User: The target is a bacterial SHSP domain-containing protein, of the small heat shock protein family. Where does this minibinder sit on it?

Target: MSTNLQQFRENMTDAWDRLVQGWSQGWNELSRRASGAMTRFGPKRRGDGDEPSRHAQQHALRSSGWGVLAAEVFDDEDRVRVRLEAPGMHKDDLNLTVLDNCLLVRGEKHFEDDRSDGRYRITERAYGVFERSIPLPAAVDSDRAEARYEHGVLRVELPKTAPQGRRRVTVG

Starting binder: EEVIISVSPYKSPYRLLVSVEWRGVIVAFIVDVDDDLPQTKTMDGIEFTLRLDSEGRIDVRINDGTRVIHITLELSEFQ

A model of the two together, with the target as the first chain:
């Protein structure tokens, strides 16, 4: 084996190692930033007596996975405001509950079957039922909650039940 | 850097909601004033531990995997 061929292999190995290290660092950073927003989508629960159709079976195979449902929680003086990106749904597919001072958002993203001989080439949408738990920074009155869903964003306003005492502690 | 700790009544005079915020991560604990057992919640890889003792001391421990922060406050400091 010539010295030139050995040098080529060593150069390729070194370049590959630098690419893998860069990818690993970028991937870890992206995963860390998205971890709070990652949402598990799963198949819809079925009754024992129902036989799923061919399309429902295909939907189940495609619907499991993870999607990103980004949230913002705004802590205002007399209320908490929550915004959740939930694109591709109808307001009737979303259910809201406050439990253990978390806003639980349940919903379903429906699969749209193209009903043709075509084939999917890219399948990155998450379909099915999901639950997102959003912790709240204050005690809220869920009976007076107000919610709107527009442009794929769920907006929830939750009045506070009591004033808060707050302390800021500086740490070095 | 700051830890923000908030306390409010929660549905009865014997329960409190205590929220702890560190680096934009918020967790909330529902505690009984006569229950001194610690509670631990993990969010975004940060472990938060809260204990309220019968003398009104709130003990907060935050562990982000590289450092541990300990904070002790009195309930009277939130008035």
């Amino acid at each position: 084996m010539s010295t030139n061929l050995q040098q080529f292999r060593e150069n390729m190995t070194d370049a590959w190692d630098r690419l893998v290290q860069g990818w690993s660092q970028g991937w870890n950073e992206l995963s860390r930033r998205a971890s709070g927003a990652m949402t598990r989508f799963g198949p819809k629960r079925r009754g024992d007596g129902d036989e799923p159709s061919r399309h429902a079976q295909q939907h189940a195979l495609r619907s499991s996975g993870w999607g990103v449902l980004a949230a913002e929680v705004f802590d205002d003086e007399d209320r908490v405001r929550v915004r959740l990106e939930a694109p591709g749904m109808h307001k009737d597919d979303l259910n809201l509950t406050v439990l253990d001072n978390c806003l639980l958002v349940r919903g379903e993203k429906h699969f749209e079957d193209d009903r043709s001989d075509g084939r999917y080439r890219i399948t990155e949408r998450a379909y099915g039922v999901f639950e997102r738990s959003i912790p709240l920074p204050a005690a809220v009155d869920s009976d007076r909650a107000e919610a709107r869903y527009e442009h794929g964003v769920l907006r929830v306003e939750l009045p506070k039940t009591a004033p808060q005492g707050r302390r800021r502690v500086t740490v070095g | 850097e700051e830890v923000i700790i908030s306390v409010s009544p929660y549905k009865s005079p014997y329960r409190l909601l205590v929220s702890v915020e560190w680096r934009g991560v918020i967790v909330a604990f529902i505690v009984d004033v006569d229950d001194d057992l610690p509670q631990t919640k993990t969010m975004d890889g940060i472990e938060f531990t809260l204990r309220l003792d019968s003398e009104g001391r709130i003990d907060v421990r935050i562990n982000d995997g590289t450092r541990v922060i300990h904070i002790t406050l009195e309930l009277s400091e939130f008035q």

Advisor: Its first strand pairs with the target's arginine-rich tail, G165 to V171, while other strands cover target D100, N101 and P137 to A139. All structures and binding changes here are computed from modelled interfaces, not measured. The starting binder is our working design, and each step mutates the working design and is compared with it.

User: Binder V3 makes a backbone hydrogen bond with target V169 and rests against V171; V7 pairs with target G165. Say we introduce V3I and V7I. Gain, loss, or no real change in binding?

Advisor: No real change is predicted. Both isoleucines keep those contacts, probably because they suit a strand much as valine does. Mutations without a predicted gain are not carried forward.

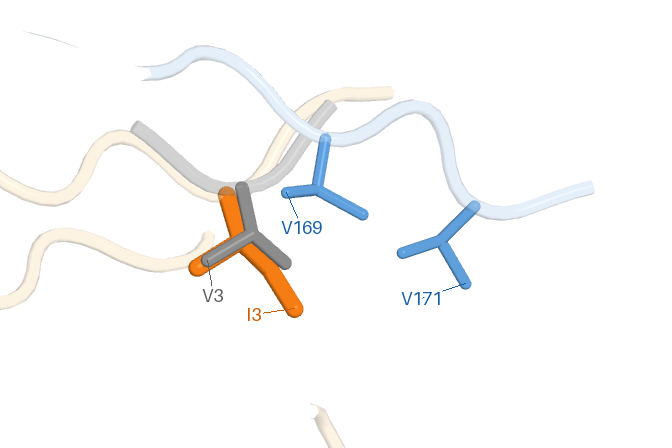
V3I beside target V169 and V171, with the old side chain gray, the new one orange and target residues blue. Dashes in these pictures mark polar contacts in a single prediction; the text follows the consensus of the predictions, so the two can differ.

User: Binder S6 hydrogen-bonds to target R166. Is the S6D variant a weaker or stronger partner?

Advisor: Apparently neither, by prediction. Aspartate could complement arginine, but its placement is uncertain, so contacts cannot explain this result.

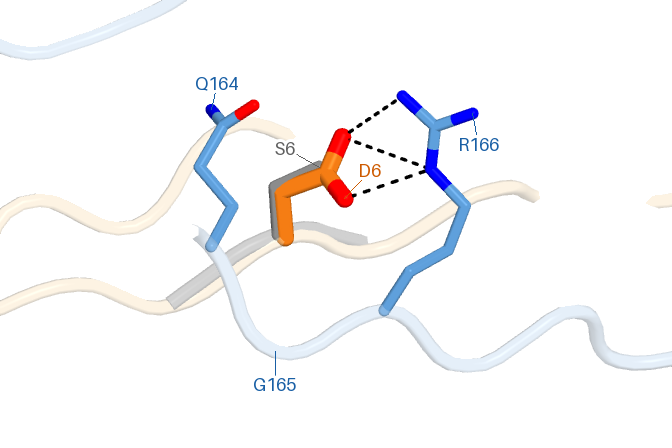
S6D with target Q164, G165 and R166.

User: Binder I30 lies against target D100, and R67 grazes target V171 and G172. Choose one label for I30N with R67E: beneficial, detrimental, or neutral.

Advisor: Neutral, as modelled. N30 only brushes target D100 and N101, E67 has no lasting contact, and binder Y10 comes away from N101. That packing seems dispensable here.

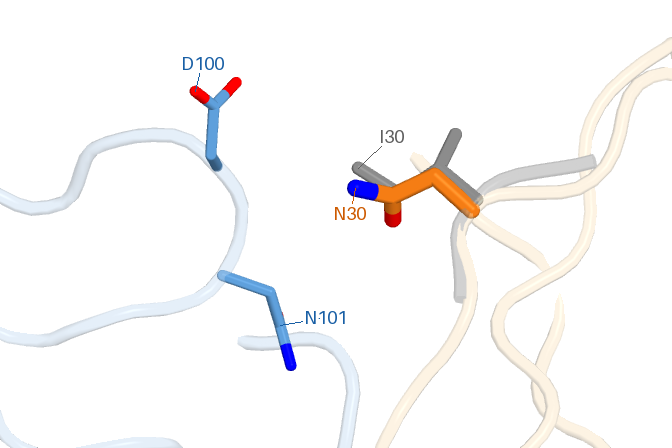
I30N with target D100 and N101.

User: Binder E1 shares a backbone hydrogen bond with target V171, and P9 sits against target A162. Is the E1V, P9Y variant likely to gain or lose affinity?

Advisor: Likely neither; predicted affinity holds. V1 keeps the bond, which presumably needs no particular side chain. Y9 skims target A139 and T161, and binder L73 loses its packing against target V169.

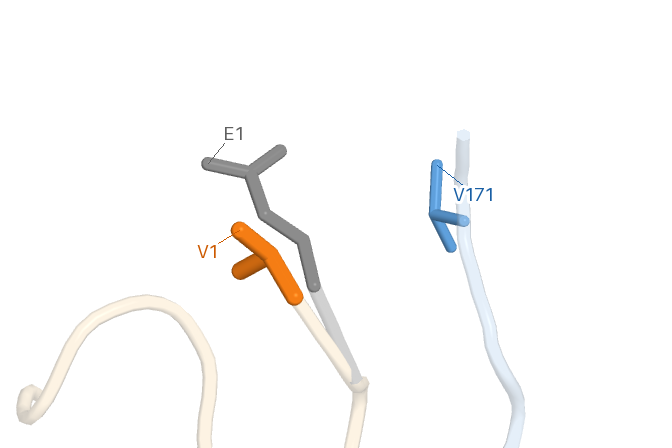
E1V near target V171, with the old binder laid onto the new pose.

User: Binder E77 lies along target R167 and forms a salt bridge with it. Say we make E77D. Gain, loss, or no real change?

Advisor: No real change in computed binding. The shorter D77 trades packing for a hydrogen bond to R167 involving the backbone. It keeps the salt bridge, which may make the exchange easier.

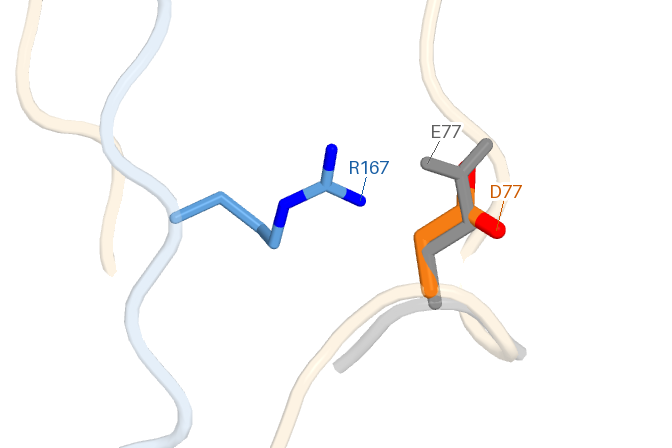
E77D near target R167, with the old binder laid onto the new pose.

User: Binder L17 nestles against target N101, A138 and A139, and I26 against target P137. Is the L17H, I26Q variant a weaker or stronger partner?

Advisor: Weaker, the prediction suggests. Neither new residue can be placed reliably. Polar side chains may cover this proline and alanine surface poorly, though the step cannot separate the two mutations.

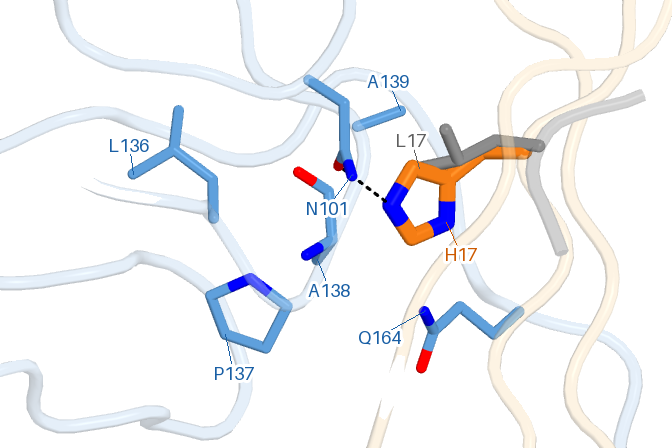
L17H with target N101, L136 to A139, and Q164.

User: Binder V3 contacts target V169 and V171, while I4 lies against target R166 and R168. Is V3K with I4V beneficial, detrimental, or neutral?

Advisor: Detrimental, as predicted, with the new contacts unresolved. Lysine would bring charge beside the target's valines, and a smaller residue at position 4 would cover less of the arginines. Either could contribute.

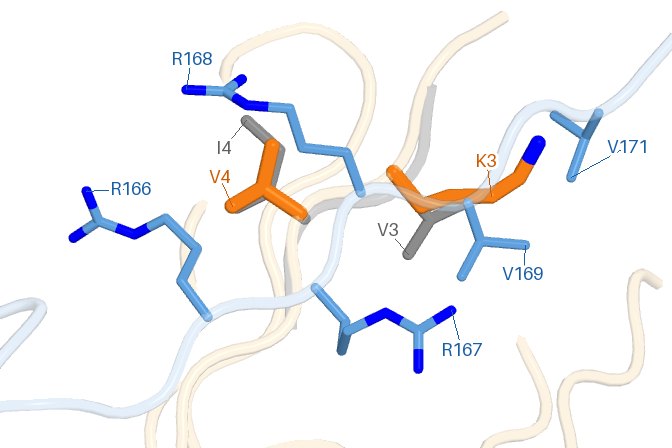
V3K and I4V laid onto the earlier design's pose, with target R166 to V169 and V171.

User: Binder V3, L17, I26 and I30 touch target residues including V171, A138, P137 and D100, respectively. Assess whether combining V3K, L17V, I26R and I30T is likely to gain or lose affinity.

Advisor: It is expected to lose affinity. None of the new side chains has a dependable position. Shrinking or charging several nonpolar contacts is a plausible cause, but no single mutation can be blamed.

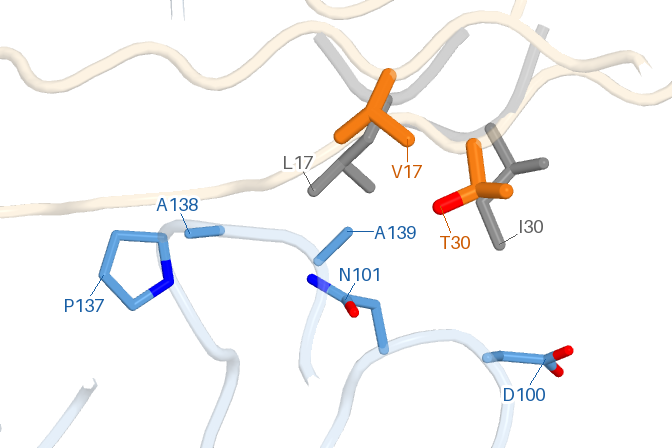
L17V and I30T laid onto the earlier design's pose, with target D100, N101 and P137 to A139.

User: Binder E2 leans on target R168 and forms a salt bridge to it. Say we engineer in E2L. Gain, loss, or no real change?

Advisor: No real change is expected. Leucine lies against target R168 and T170, so added packing may offset the lost charge pair.

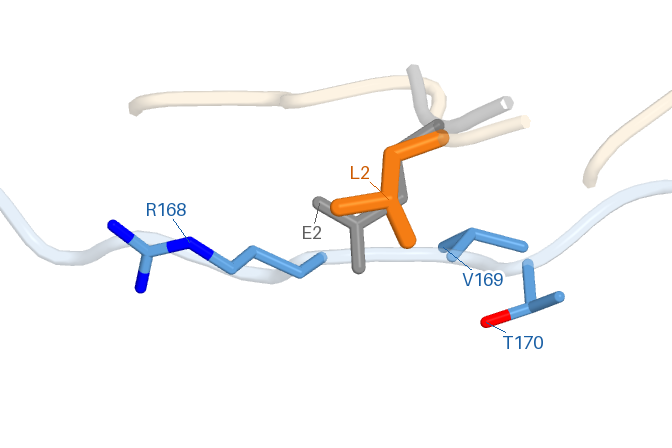
E2L with target R168, V169 and T170.

User: Binder V3 still pairs with target V169 and touches V171. Does V3I alone make a weaker or stronger partner?

Advisor: Apparently neither, in the model. Isoleucine preserves both contacts, suggesting there is room for an extra methyl group but little reward for it.

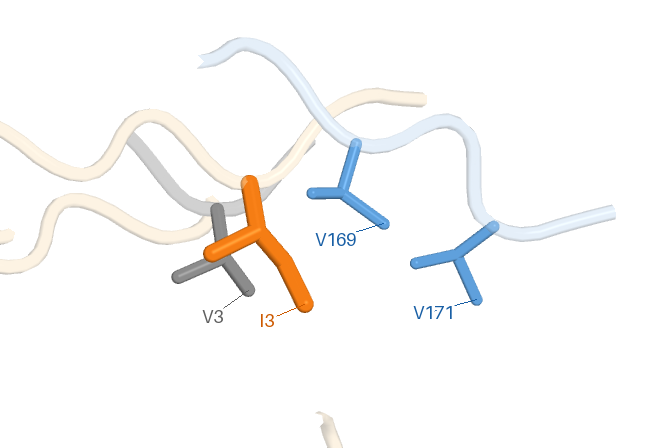
V3I with target V169 and V171.

User: Binder D44, in a loop, grazes target S35; H70, in strand 7, has no stable target contact. Choose a label for D44P with H70P: beneficial, detrimental, or neutral.

Advisor: Beneficial, by prediction, and both join the working design. P44 settles against S35, while P70 makes no regular contact. The new packing or proline's restriction of the backbone might help, but neither mutation is tested alone.

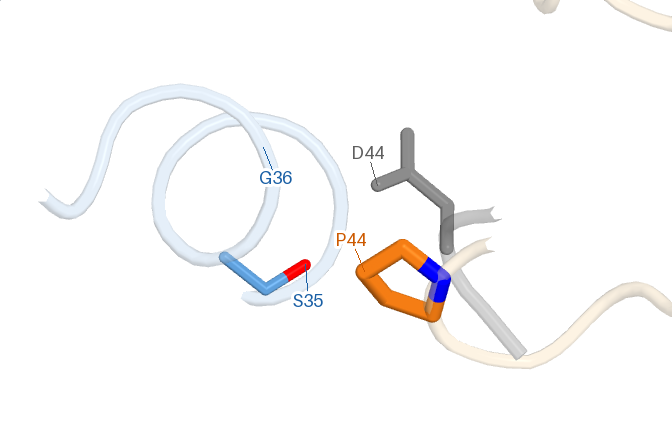
D44P with target S35 and G36.

User: In this working design, binder V3 retains its backbone bond to target V169. Is V3E likely to gain or lose affinity?

Advisor: Likely to lose a great deal of predicted affinity, so valine stays. Glutamate's position is unresolved. Since isoleucine is tolerated and both lysine-containing variants fare worse, charge beside target V169 and V171 probably disturbs the strand pairing.

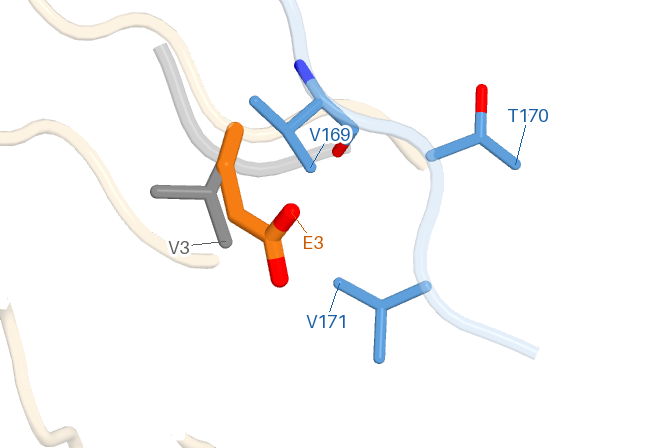
V3E laid onto the earlier design's pose, with target V169, T170 and V171.

User: Binder S8, in the first strand, rests on target Q164. Is the S8G variant a weaker or stronger partner?

Advisor: Stronger, it appears from the model, and S8G is kept. G8 only brushes target P163 and Q164, while binder V3 regains packing against target V171. Glycine's flexibility may let the strand settle better; its own contacts do not explain the gain.

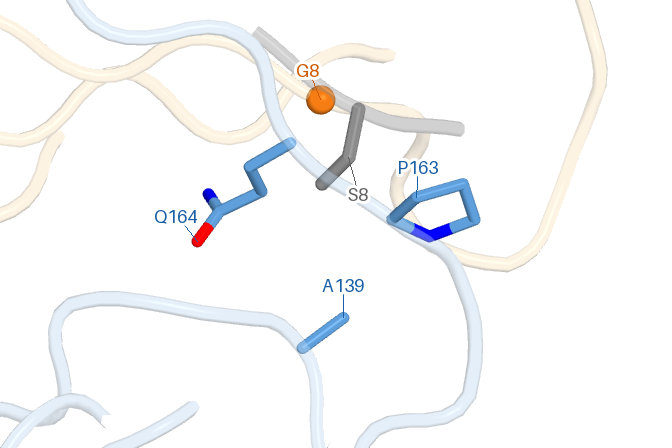
S8G with target A139, P163 and Q164.

User: Binder I26, in strand 3, now makes only glancing contact with target P135 and P137. Is I26W beneficial, detrimental, or neutral?

Advisor: Beneficial in the prediction, so it enters the working design. W26 spreads over target P135, L136 and P137, where its broad ring probably fits the nonpolar surface better.

Other contacts shift too. Binder E2 gains packing with target V169, S6 hydrogen-bonds to target R166, and Y10 to the backbone of target N101. Binder V3 and S19 lose packing with target V171 and P137, respectively, and binder R23 no longer sits near the like-charged target R32.

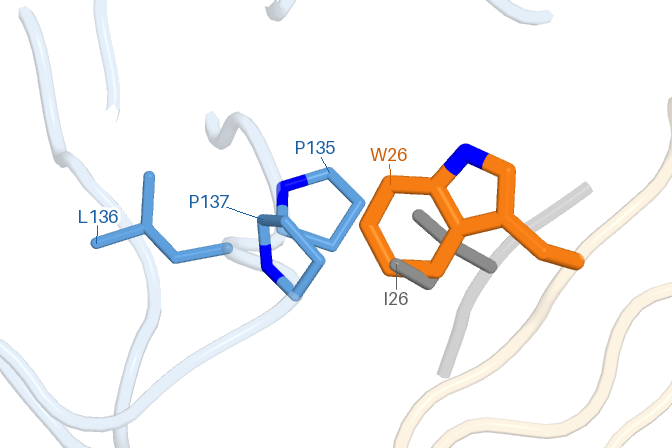
I26W with target P135, L136 and P137.

User: Binder I4 lies against target R166 and R168. Assess whether I4E is likely to gain or lose affinity.

Advisor: Likely neither; computed affinity holds, and I4 stays. E4 forms a salt bridge with R166 and still touches R168, but binder S6 loses its hydrogen bond to R166. The effects may cancel.

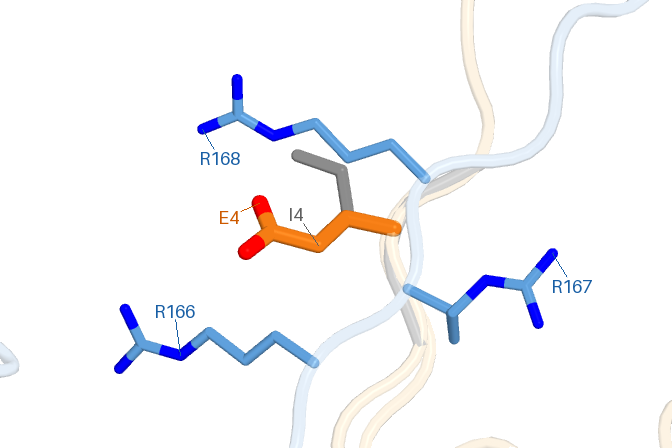
I4E with target R166, R167 and R168.

User: Binder E77 still has its packing and salt bridge with target R167. Say we put E77D into this working design. Gain, loss, or no real change?

Advisor: No real change is predicted, so E77 remains. D77 has a hydrogen bond to R167 involving the backbone, this time without the salt bridge, suggesting that this charge pair is not essential.

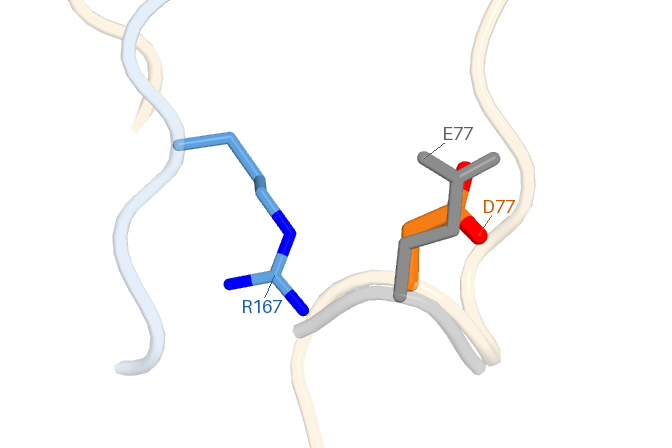
E77D with target R167.

User: Binder S6 hydrogen-bonds to target R166. Binder loop residues Y14 and D35, and E74 in strand 7, have no persistent target contacts. Do S6D, Y14N, D35S and E74P together make a weaker or stronger partner?

Advisor: Stronger, as modelled, and all four are carried forward. D6 lies against R166 and forms a salt bridge with it, though it is also near the like-charged target D75. The other three still make no steady contact, and binder V25 and L73 lose packing with target R32 and V169, respectively. The salt bridge may help, but S6D alone is neutral in the starting binder, so it cannot take the credit.

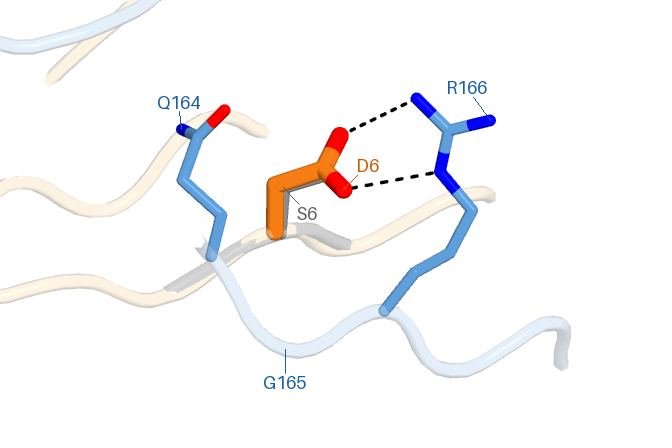
S6D with target Q164, G165 and R166.

User: Binder A28, in strand 3, lightly touches target L136. Choose one label for A28E: beneficial, detrimental, or neutral.

Advisor: Strongly detrimental, by prediction, so alanine stays. Glutamate cannot be placed with confidence. A longer, charged side chain probably fits poorly beside this nonpolar stretch.

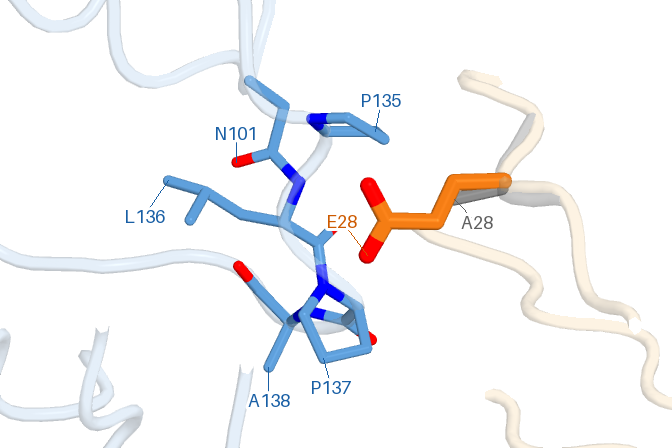
A28E laid onto the earlier design's pose, with target N101 and P135 to A138.

User: Which design comes out best overall?

Advisor: The one carrying S6D, S8G, Y14N, I26W, D35S, D44P, H70P and E74P. It is predicted to bind far better than the starting binder, with a confidently modelled interface.

Its sequence: EEVIIDVGPYKSPNRLLVSVEWRGVWVAFIVDVDSDLPQTKTMPGIEFTLRLDSEGRIDVRINDGTRVIPITLPLSEFQ

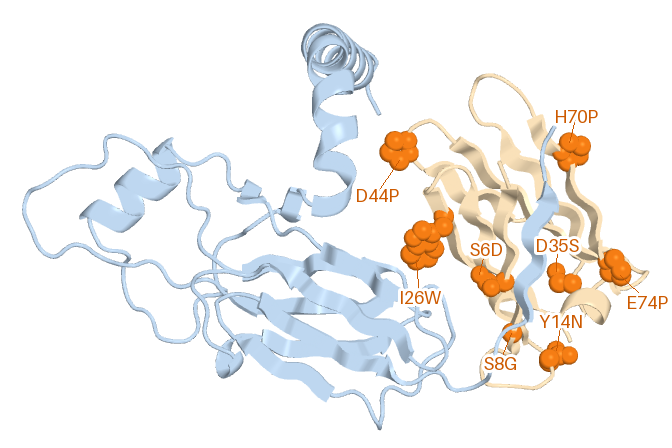
The whole final complex, with the target pale blue, the binder pale orange and side chains that differ from the start as orange spheres.

User: What does this target want from a binder?

Advisor: The predictions favor a strand that pairs with the target's tail through the backbones of binder positions 1, 3, 5 and 7, with valine or isoleucine at 3 and glycine at 8. Binder W22, I69 and I71 give nonpolar cover to the tail's valines, and L73 and F78 to its arginines, though none is varied. Acidic residues at 2, 6 and 77 pair with those arginines, yet single salt bridges seem to matter little.

Over target P135 to A139, the predictions favor tryptophan at binder position 26, with leucine retained at 17 and a small alanine at 28. Proline at 44 adds contact with target S35, although its own contribution is uncertain. They argue most strongly against glutamate at 3 or 28 and, from combined mutations only, against lysine at 3 and polar or charged replacements across 17 and 26.